# Substitutions in an antibody Fv against a Flavobacterium chemotaxis methylesterase

Target sequence: MEAASQKTFYKKVLVVDDNPTDRFIAKKMIEKCSFAQETILCESAQQALEYLIALEDEPDALPDFIFLDISMPGMDGYEFLEQYATFPEVIKAKCIILMLTTSLHPDDIERAQSNPLVIRFINKPISRDKLEMISNDFPAEN

Starting Fv: VH: QVQLVQSGAEVKKPGASVKVSCKAFGYTDDNYYIHWVRQAPGQGLEWVGWISMDSGHTNYAQKFQGRVTMTRDTSISTAYMELSRLRSDDTAVYYCARQEWETPYFDIWGQGTMVTVSS VL: DIQMTQSPSSVSASVGDRVTIACRASESVHLNLNWYQQRPGKAPQLLIYAARFRHSGVPSRFSGSGSGTDFTLTINSLQPEDFATYYCQQLTLSQVTFGGGTKLEIK

Structure prediction before any mutation:
Amino acid sequence: MEAASQKTFYKKVLVVDDNPTDRFIAKKMIEKCSFAQETILCESAQQALEYLIALEDEPDALPDFIFLDISMPGMDGYEFLEQYATFPEVIKAKCIILMLTTSLHPDDIERAQSNPLVIRFINKPISRDKLEMISNDFPAEN
Amino acid sequence: QVQLVQSGAEVKKPGASVKVSCKAFGYTDDNYYIHWVRQAPGQGLEWVGWISMDSGHTNYAQKFQGRVTMTRDTSISTAYMELSRLRSDDTAVYYCARQEWETPYFDIWGQGTMVTVSS
Amino acid sequence: DIQMTQSPSSVSASVGDRVTIACRASESVHLNLNWYQQRPGKAPQLLIYAARFRHSGVPSRFSGSGSGTDFTLTINSLQPEDFATYYCQQLTLSQVTFGGGTKLEIK
């Protein structure tokens, strides 16, 4: 059976990244792989938080994954997580947070893995292999 | 197919030290942590600490701080746990377990090493 | 420090039964909750990760649910090989905590 027939089409993913080049690369790779039906782009952590809280009463419209960049001006990825931790459980139970990093430095990896909200991290750029690994490990709930 | 193989059982007297090894077979990089978990007879699981195979960084549970030292030798893919000033209530099976960098769980466990502390 | 409380501490059941095991965290661990199975005389083995995802090779009769502080492991149609002790675990690199365990015994 062709991978497309078993391909996980997540309903929605959110990409939070202030860098327009990285945001574009992520969107194109997600679309190329047919990873999600809809890709929402936020250029700041604050914009992403506002987007998510507005969907509190519409859990089916919440993203399945949040691709969260660490390094952002103003509110960074870790400050995002501090605010997100206070959100209604319905949001936190639905959305799986994947941290985006440009670093493979052990200290940065250890910091990310010390936060209970972070389920996995991904070294940028997002690639087909990384998206396939995510879909294998977190099969879509029909 | 990755496997963790631990050193054999140890019998020690109170006040002594023990060093348990955990060798990874079938692995080609160091991008993982080795956790140590012990289980006293008839009891639950108790976390001791972890070591990064890549950096050698460690983190120990507060209960063991000052008595445990974790080291590794990346050339032979082996982690070590040394527990000093042994007491009878340190009698337990000591397991090593792997956590790969990307994941928040232990996917592979060693077979366990029984450490018996008795006079 | 996060405390993990399992209930019941033991349960007797028959082959074919449905068994539910609860795990409560003293503070939110979000989705970062794992389940391990330990058969008598053996090392623990990963069963469920991130609250609800089965590890490779785990039979579909095992399912996990929950988020935040309250989690459940369910075994549908218990089999003879399922008589074991089950542990929940929260894991960050700053702290790893296991529940006290639930021993599942044959009735």

The target was the chemotaxis response regulator protein-glutamate methylesterase from Flavobacterium, possibly just one domain of it. In the starting model, the heavy-chain loops and light CDR-L3 gathered around the target helix carrying P106, E110 and Q113, with CDR-H3 reaching the strand at R120 and F121. The rest of the light chain covered target K92, A93, I96, P116 and L117, along with D137 to P139.

All structures and effects described here were computed, and none was measured in an experiment. Antibody residues are marked heavy or light and numbered sequentially along each chain, without an antibody numbering scheme. Each design was made from the current lead, initially the starting Fv, and compared with it.

## 1. Light L31F

Light L31, in CDR-L1, rested against target A93 and was replaced by phenylalanine. The predicted effect was neutral, so the starting Fv remained the lead. The ring kept the A93 contact and also reached target I96, but the added hydrophobic contact brought no evident benefit.

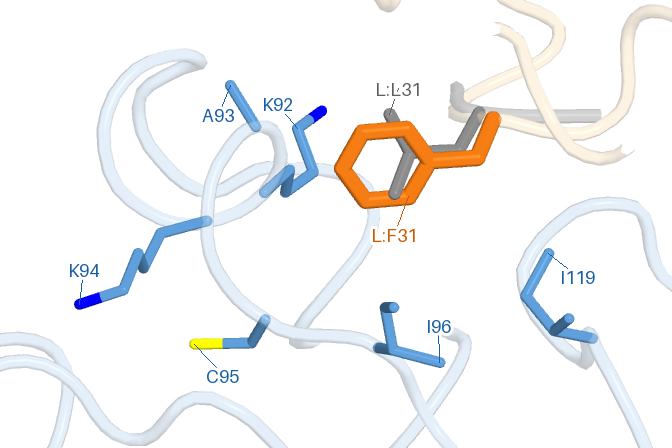
Light L31F near target A93 and I96, with the old side chain in gray, the new one in orange and target residues in blue. Dashes in these pictures mark polar contacts in a single prediction; some don't hold up in repeat predictions, and the text doesn't count them.

## 2. Heavy D54Y

Tyrosine replaced heavy D54, a CDR-H2 residue that only grazed target P106. This design was predicted to bind worse and was dropped. The tyrosine did settle against P106, so the contacts do not explain the loss. The loop may prefer a small or acidic residue here.

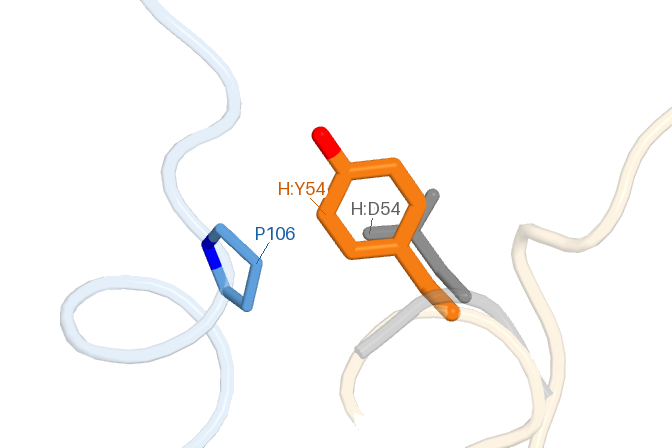
Heavy D54Y beside target P106.

## 3. Heavy W50R

Heavy W50, in CDR-H2, lay against target E110 and was changed to arginine. By the model, the result was far less likely to bind, and tryptophan stayed. No reliable bound arrangement emerged. Arginine could in principle pair with a glutamate, but the broad, rigid indole probably supplied a shape that a flexible, charged chain could not.

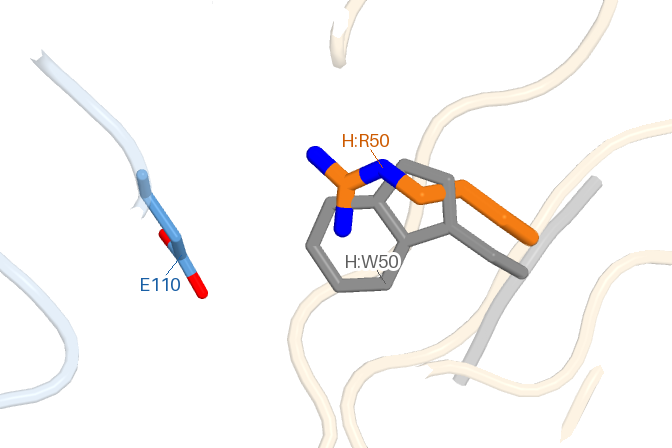
Heavy W50R beside target E110.

## 4. Heavy S55Y

Heavy S55, in CDR-H2, touched target P106 and hydrogen-bonded to target E110. With tyrosine in its place, the predicted effect was positive, and this design became the current lead. Tyrosine preserved both interactions and also packed against E110. Adding a ring while retaining a hydroxyl may have covered the helix more fully in this background.

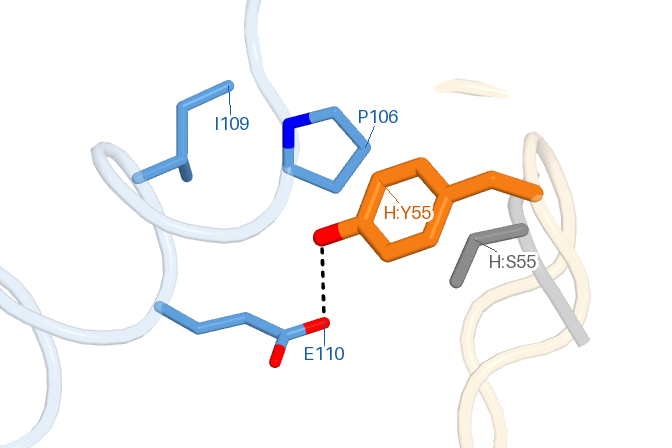
Heavy S55Y with target P106, I109 and E110.

## 5. Light L93F

Phenylalanine replaced light L93 in CDR-L3. The leucine had nestled against target E110 and Q113, its backbone hydrogen-bonded to that of Q113. The predicted effect was strongly negative, and the lead was unchanged. The complex could not be modelled with confidence. Both residues are hydrophobic, which suggests a problem of size or shape.

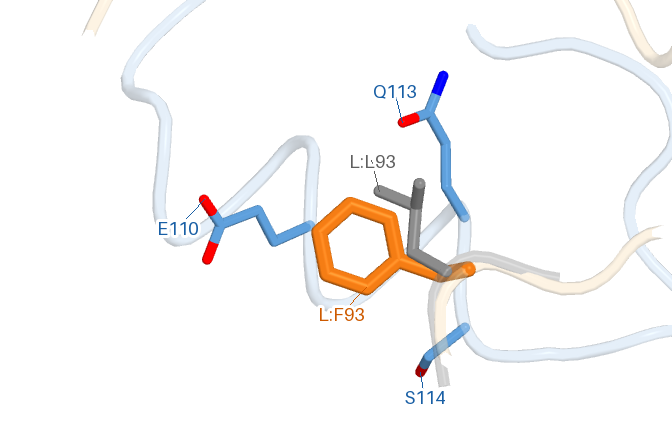
Light L93F with target E110, Q113 and S114.

## 6. Heavy Y55R

Heavy Y55, which contacted target P106 and E110 and hydrogen-bonded to the latter, was changed to arginine. The design was predicted to bind far worse, so tyrosine was kept.

Arginine still touched P106 and formed a salt bridge with target D107, while heavy W101 gained contact with P106. However, both heavy position 55 and heavy W50 lost their contacts with E110. Reaching for D107 may have shifted the interface at a cost greater than the salt bridge repaid.

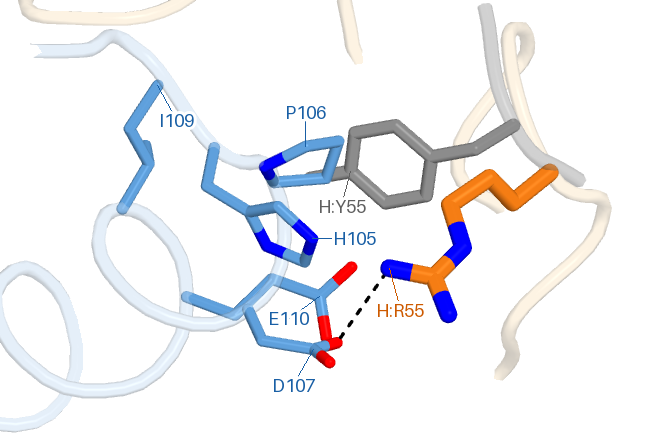
Heavy Y55R with target P106, D107 and E110.

## 7. Heavy H57S

Heavy H57, in CDR-H2, both leaned on target E110 and hydrogen-bonded to it. Substituting serine made the Fv less likely to bind, by the model, and histidine was retained. Serine preserved the hydrogen bond but lost the packing, which suggests that the ring's surface contributed in its own right.

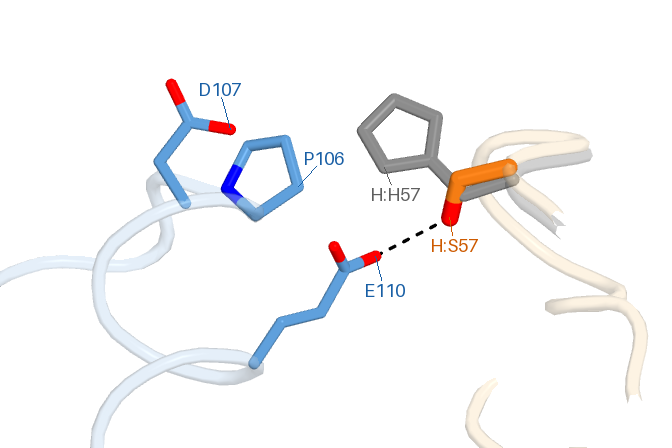
Heavy H57S with target P106, D107 and E110.

## 8. Light L93H

Histidine took the place of light L93, the leucine seated against target E110 and Q113. Predicted binding was far worse, and the substitution was discarded. There was no dependable structure to inspect, but a flat, polar ring is plausibly a poor match for a space filled by a branched aliphatic group.

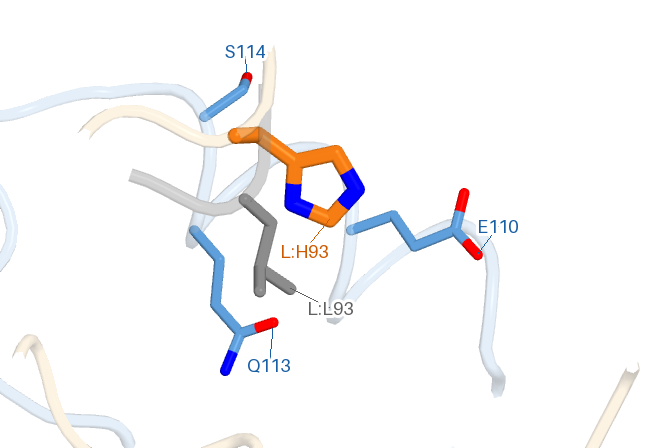
Light L93H near target E110, Q113 and S114.

## 9. Light L93S

The same light L93, next to target E110 and Q113, was shortened to serine. The predicted effect was again strongly negative, leaving the lead as it was. The model gave no trustworthy placement here either. Excess bulk could not account for all three replacements, so leucine's particular shape and hydrophobicity probably mattered, perhaps by positioning its backbone for the bond to Q113.

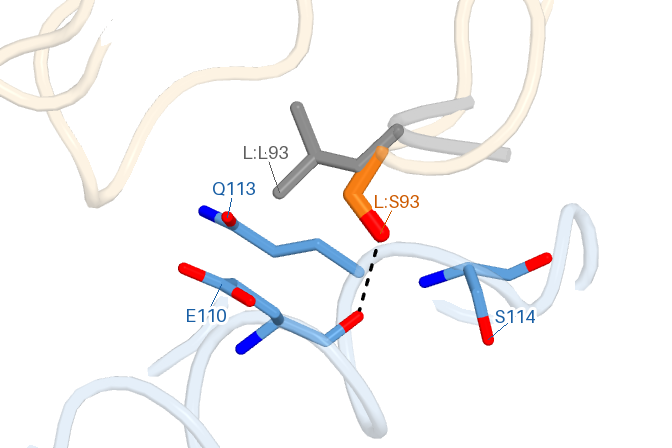
Light L93S alongside target E110, Q113 and S114.

## 10. Light H30Y

Light H30, in CDR-L1, sat against target K92, P116 and L117 and was changed to tyrosine. This design was predicted to bind better and became the current lead, carrying heavy S55Y + light H30Y. Tyrosine held those contacts and extended to target A85. The longer aromatic side chain likely fitted this mostly nonpolar patch better, where even the lysine offers a hydrocarbon stem.

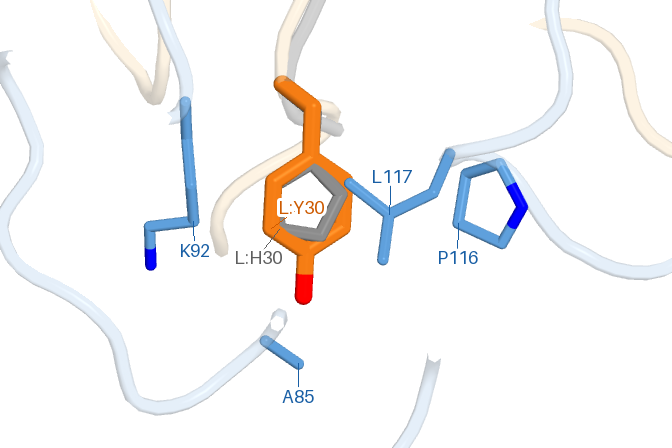
Light H30Y with target A85, K92, P116 and L117.

## 11. Heavy E102G

In the current lead, heavy E102 of CDR-H3 made a backbone-to-backbone hydrogen bond with target F121. Glycine left predicted binding about the same and was not adopted.

Its backbone bonded to target Q113 and R120 instead. Heavy T103 gained a backbone bond to Q113 as heavy W101 lost one, light R52 bonded to the backbone of target A93, and heavy P104 lost contact with target I119. These exchanges may have balanced out, and the glutamate side chain appeared dispensable.

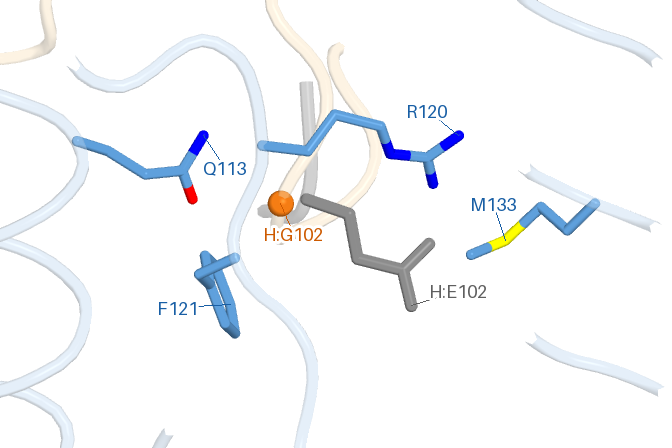
Heavy E102G with target Q113, R120 and F121.

## 12. Heavy T103P

Proline replaced heavy T103, a CDR-H3 residue that only brushed target Q113, I119 and R120. The model rated this design far less likely to bind, and threonine stayed.

Proline remained in marginal contact with Q113 and R120. New interactions appeared between heavy W101 and target P106, heavy E102 and target Q113, and light R52 and target A93, so the contacts hardly explain the drop. Proline restricts the backbone and removes its amide hydrogen, which may have strained the loop.

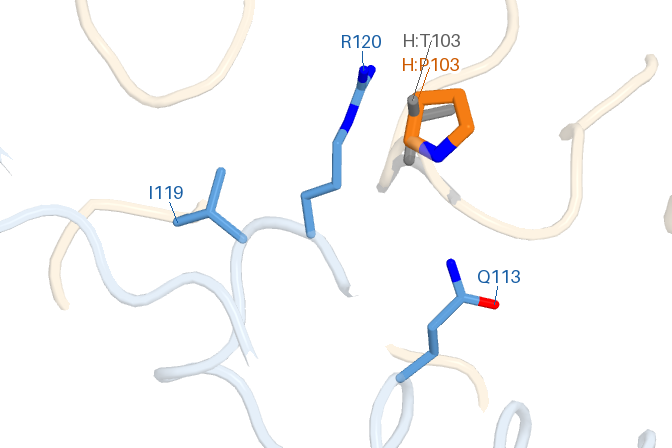
Heavy T103P with target Q113, I119 and R120.

## 13. Heavy Y55S

Heavy Y55, which in the current lead contacted only target P106, was returned to serine. The predicted effect was neutral, and the lead kept tyrosine.

Serine touched P106 and hydrogen-bonded to target E110. Heavy Y33 also gained packing with E110, and heavy T103 a backbone bond to target Q113. The advantage of tyrosine in design 4 therefore seemed to depend on context, possibly on E110 contacts that it no longer made.

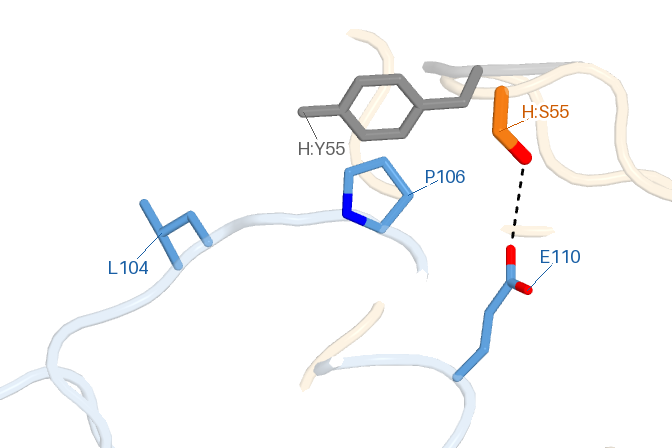
Heavy Y55S with target L104, P106 and E110.

## 14. Heavy P104K

Heavy P104, in CDR-H3, rested on target I119 and was replaced by lysine. By the model, this Fv was more likely to bind, and it became the current lead.

Lysine lay along target Q113 and hydrogen-bonded to the backbone of target N115 and V118. Nearby, heavy E102 gained packing with target F121, heavy T103 a backbone bond to Q113, and heavy Y105 a hydrogen bond to target R120. An amine on a long chain is well suited to reaching backbone carbonyls, and removing proline may also have let the loop settle closer. This design did not separate the two explanations.

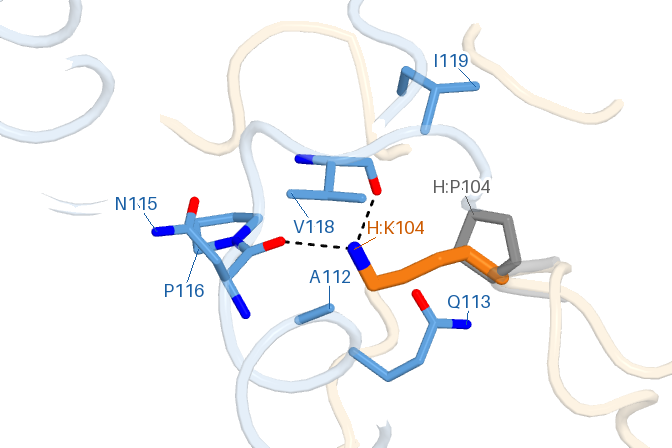
Heavy P104K with target Q113, N115, V118 and I119.

## 15. Heavy Y55K

Heavy Y55, still lying against target P106, was changed to lysine. The design was predicted to bind about equally well, so the lead stood. Lysine maintained the P106 contact, presumably through its methylene groups. Positive charge alone was thus an unlikely explanation for the arginine result in design 6, although the backgrounds differed.

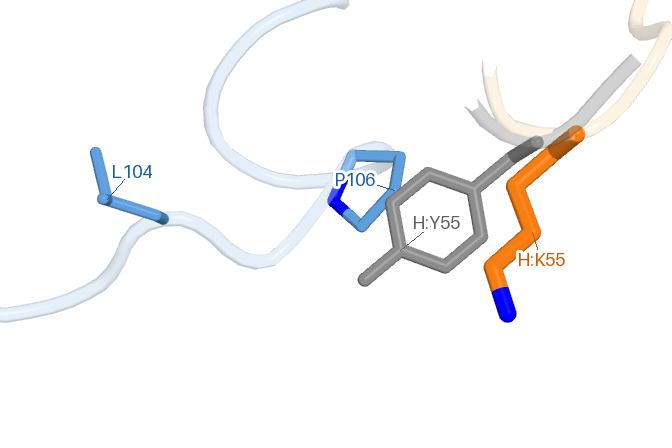
Heavy Y55K with target L104 and P106.

## The final lead and what the predictions favored

Design 14 was the best overall, combining heavy S55Y + heavy P104K + light H30Y. It was predicted to bind far better than the starting Fv, and its interface was modelled with confidence.

Final Fv: VH: QVQLVQSGAEVKKPGASVKVSCKAFGYTDDNYYIHWVRQAPGQGLEWVGWISMDYGHTNYAQKFQGRVTMTRDTSISTAYMELSRLRSDDTAVYYCARQEWETKYFDIWGQGTMVTVSS VL: DIQMTQSPSSVSASVGDRVTIACRASESVYLNLNWYQQRPGKAPQLLIYAARFRHSGVPSRFSGSGSGTDFTLTINSLQPEDFATYYCQQLTLSQVTFGGGTKLEIK

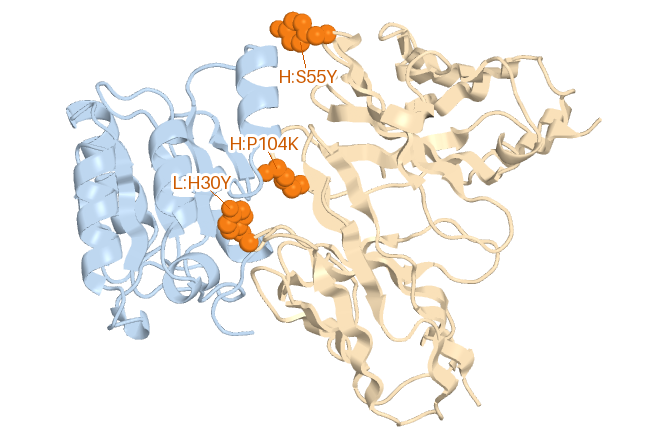
The whole final complex, with the target in pale blue, the Fv in pale orange and side chains that differ from the start as orange spheres.

The predictions favored close packing around target E110 and Q113, supplied by tryptophan at heavy 50, histidine at heavy 57 and leucine at light 93. Heavy 55, against target P106, was more tolerant: tyrosine helped initially, but serine and lysine each matched it in later backgrounds.

Elsewhere, the model preferred tyrosine at light 30 for the patch formed by target A85, K92, P116 and L117, and lysine at heavy 104 for the backbone of target N115 and V118. Heavy W101 and light F53 also covered hydrophobic target surface, though neither was varied. Light 31 and heavy 102 each accepted the substitution tried without gain.

The predictions argued against replacing light L93, shrinking heavy H57, or introducing arginine at heavy 50 or 55, tyrosine at heavy 54 or proline at heavy 103. An extra contact or salt bridge was not enough by itself. The favored substitutions added interactions while preserving the packing around target E110 and Q113.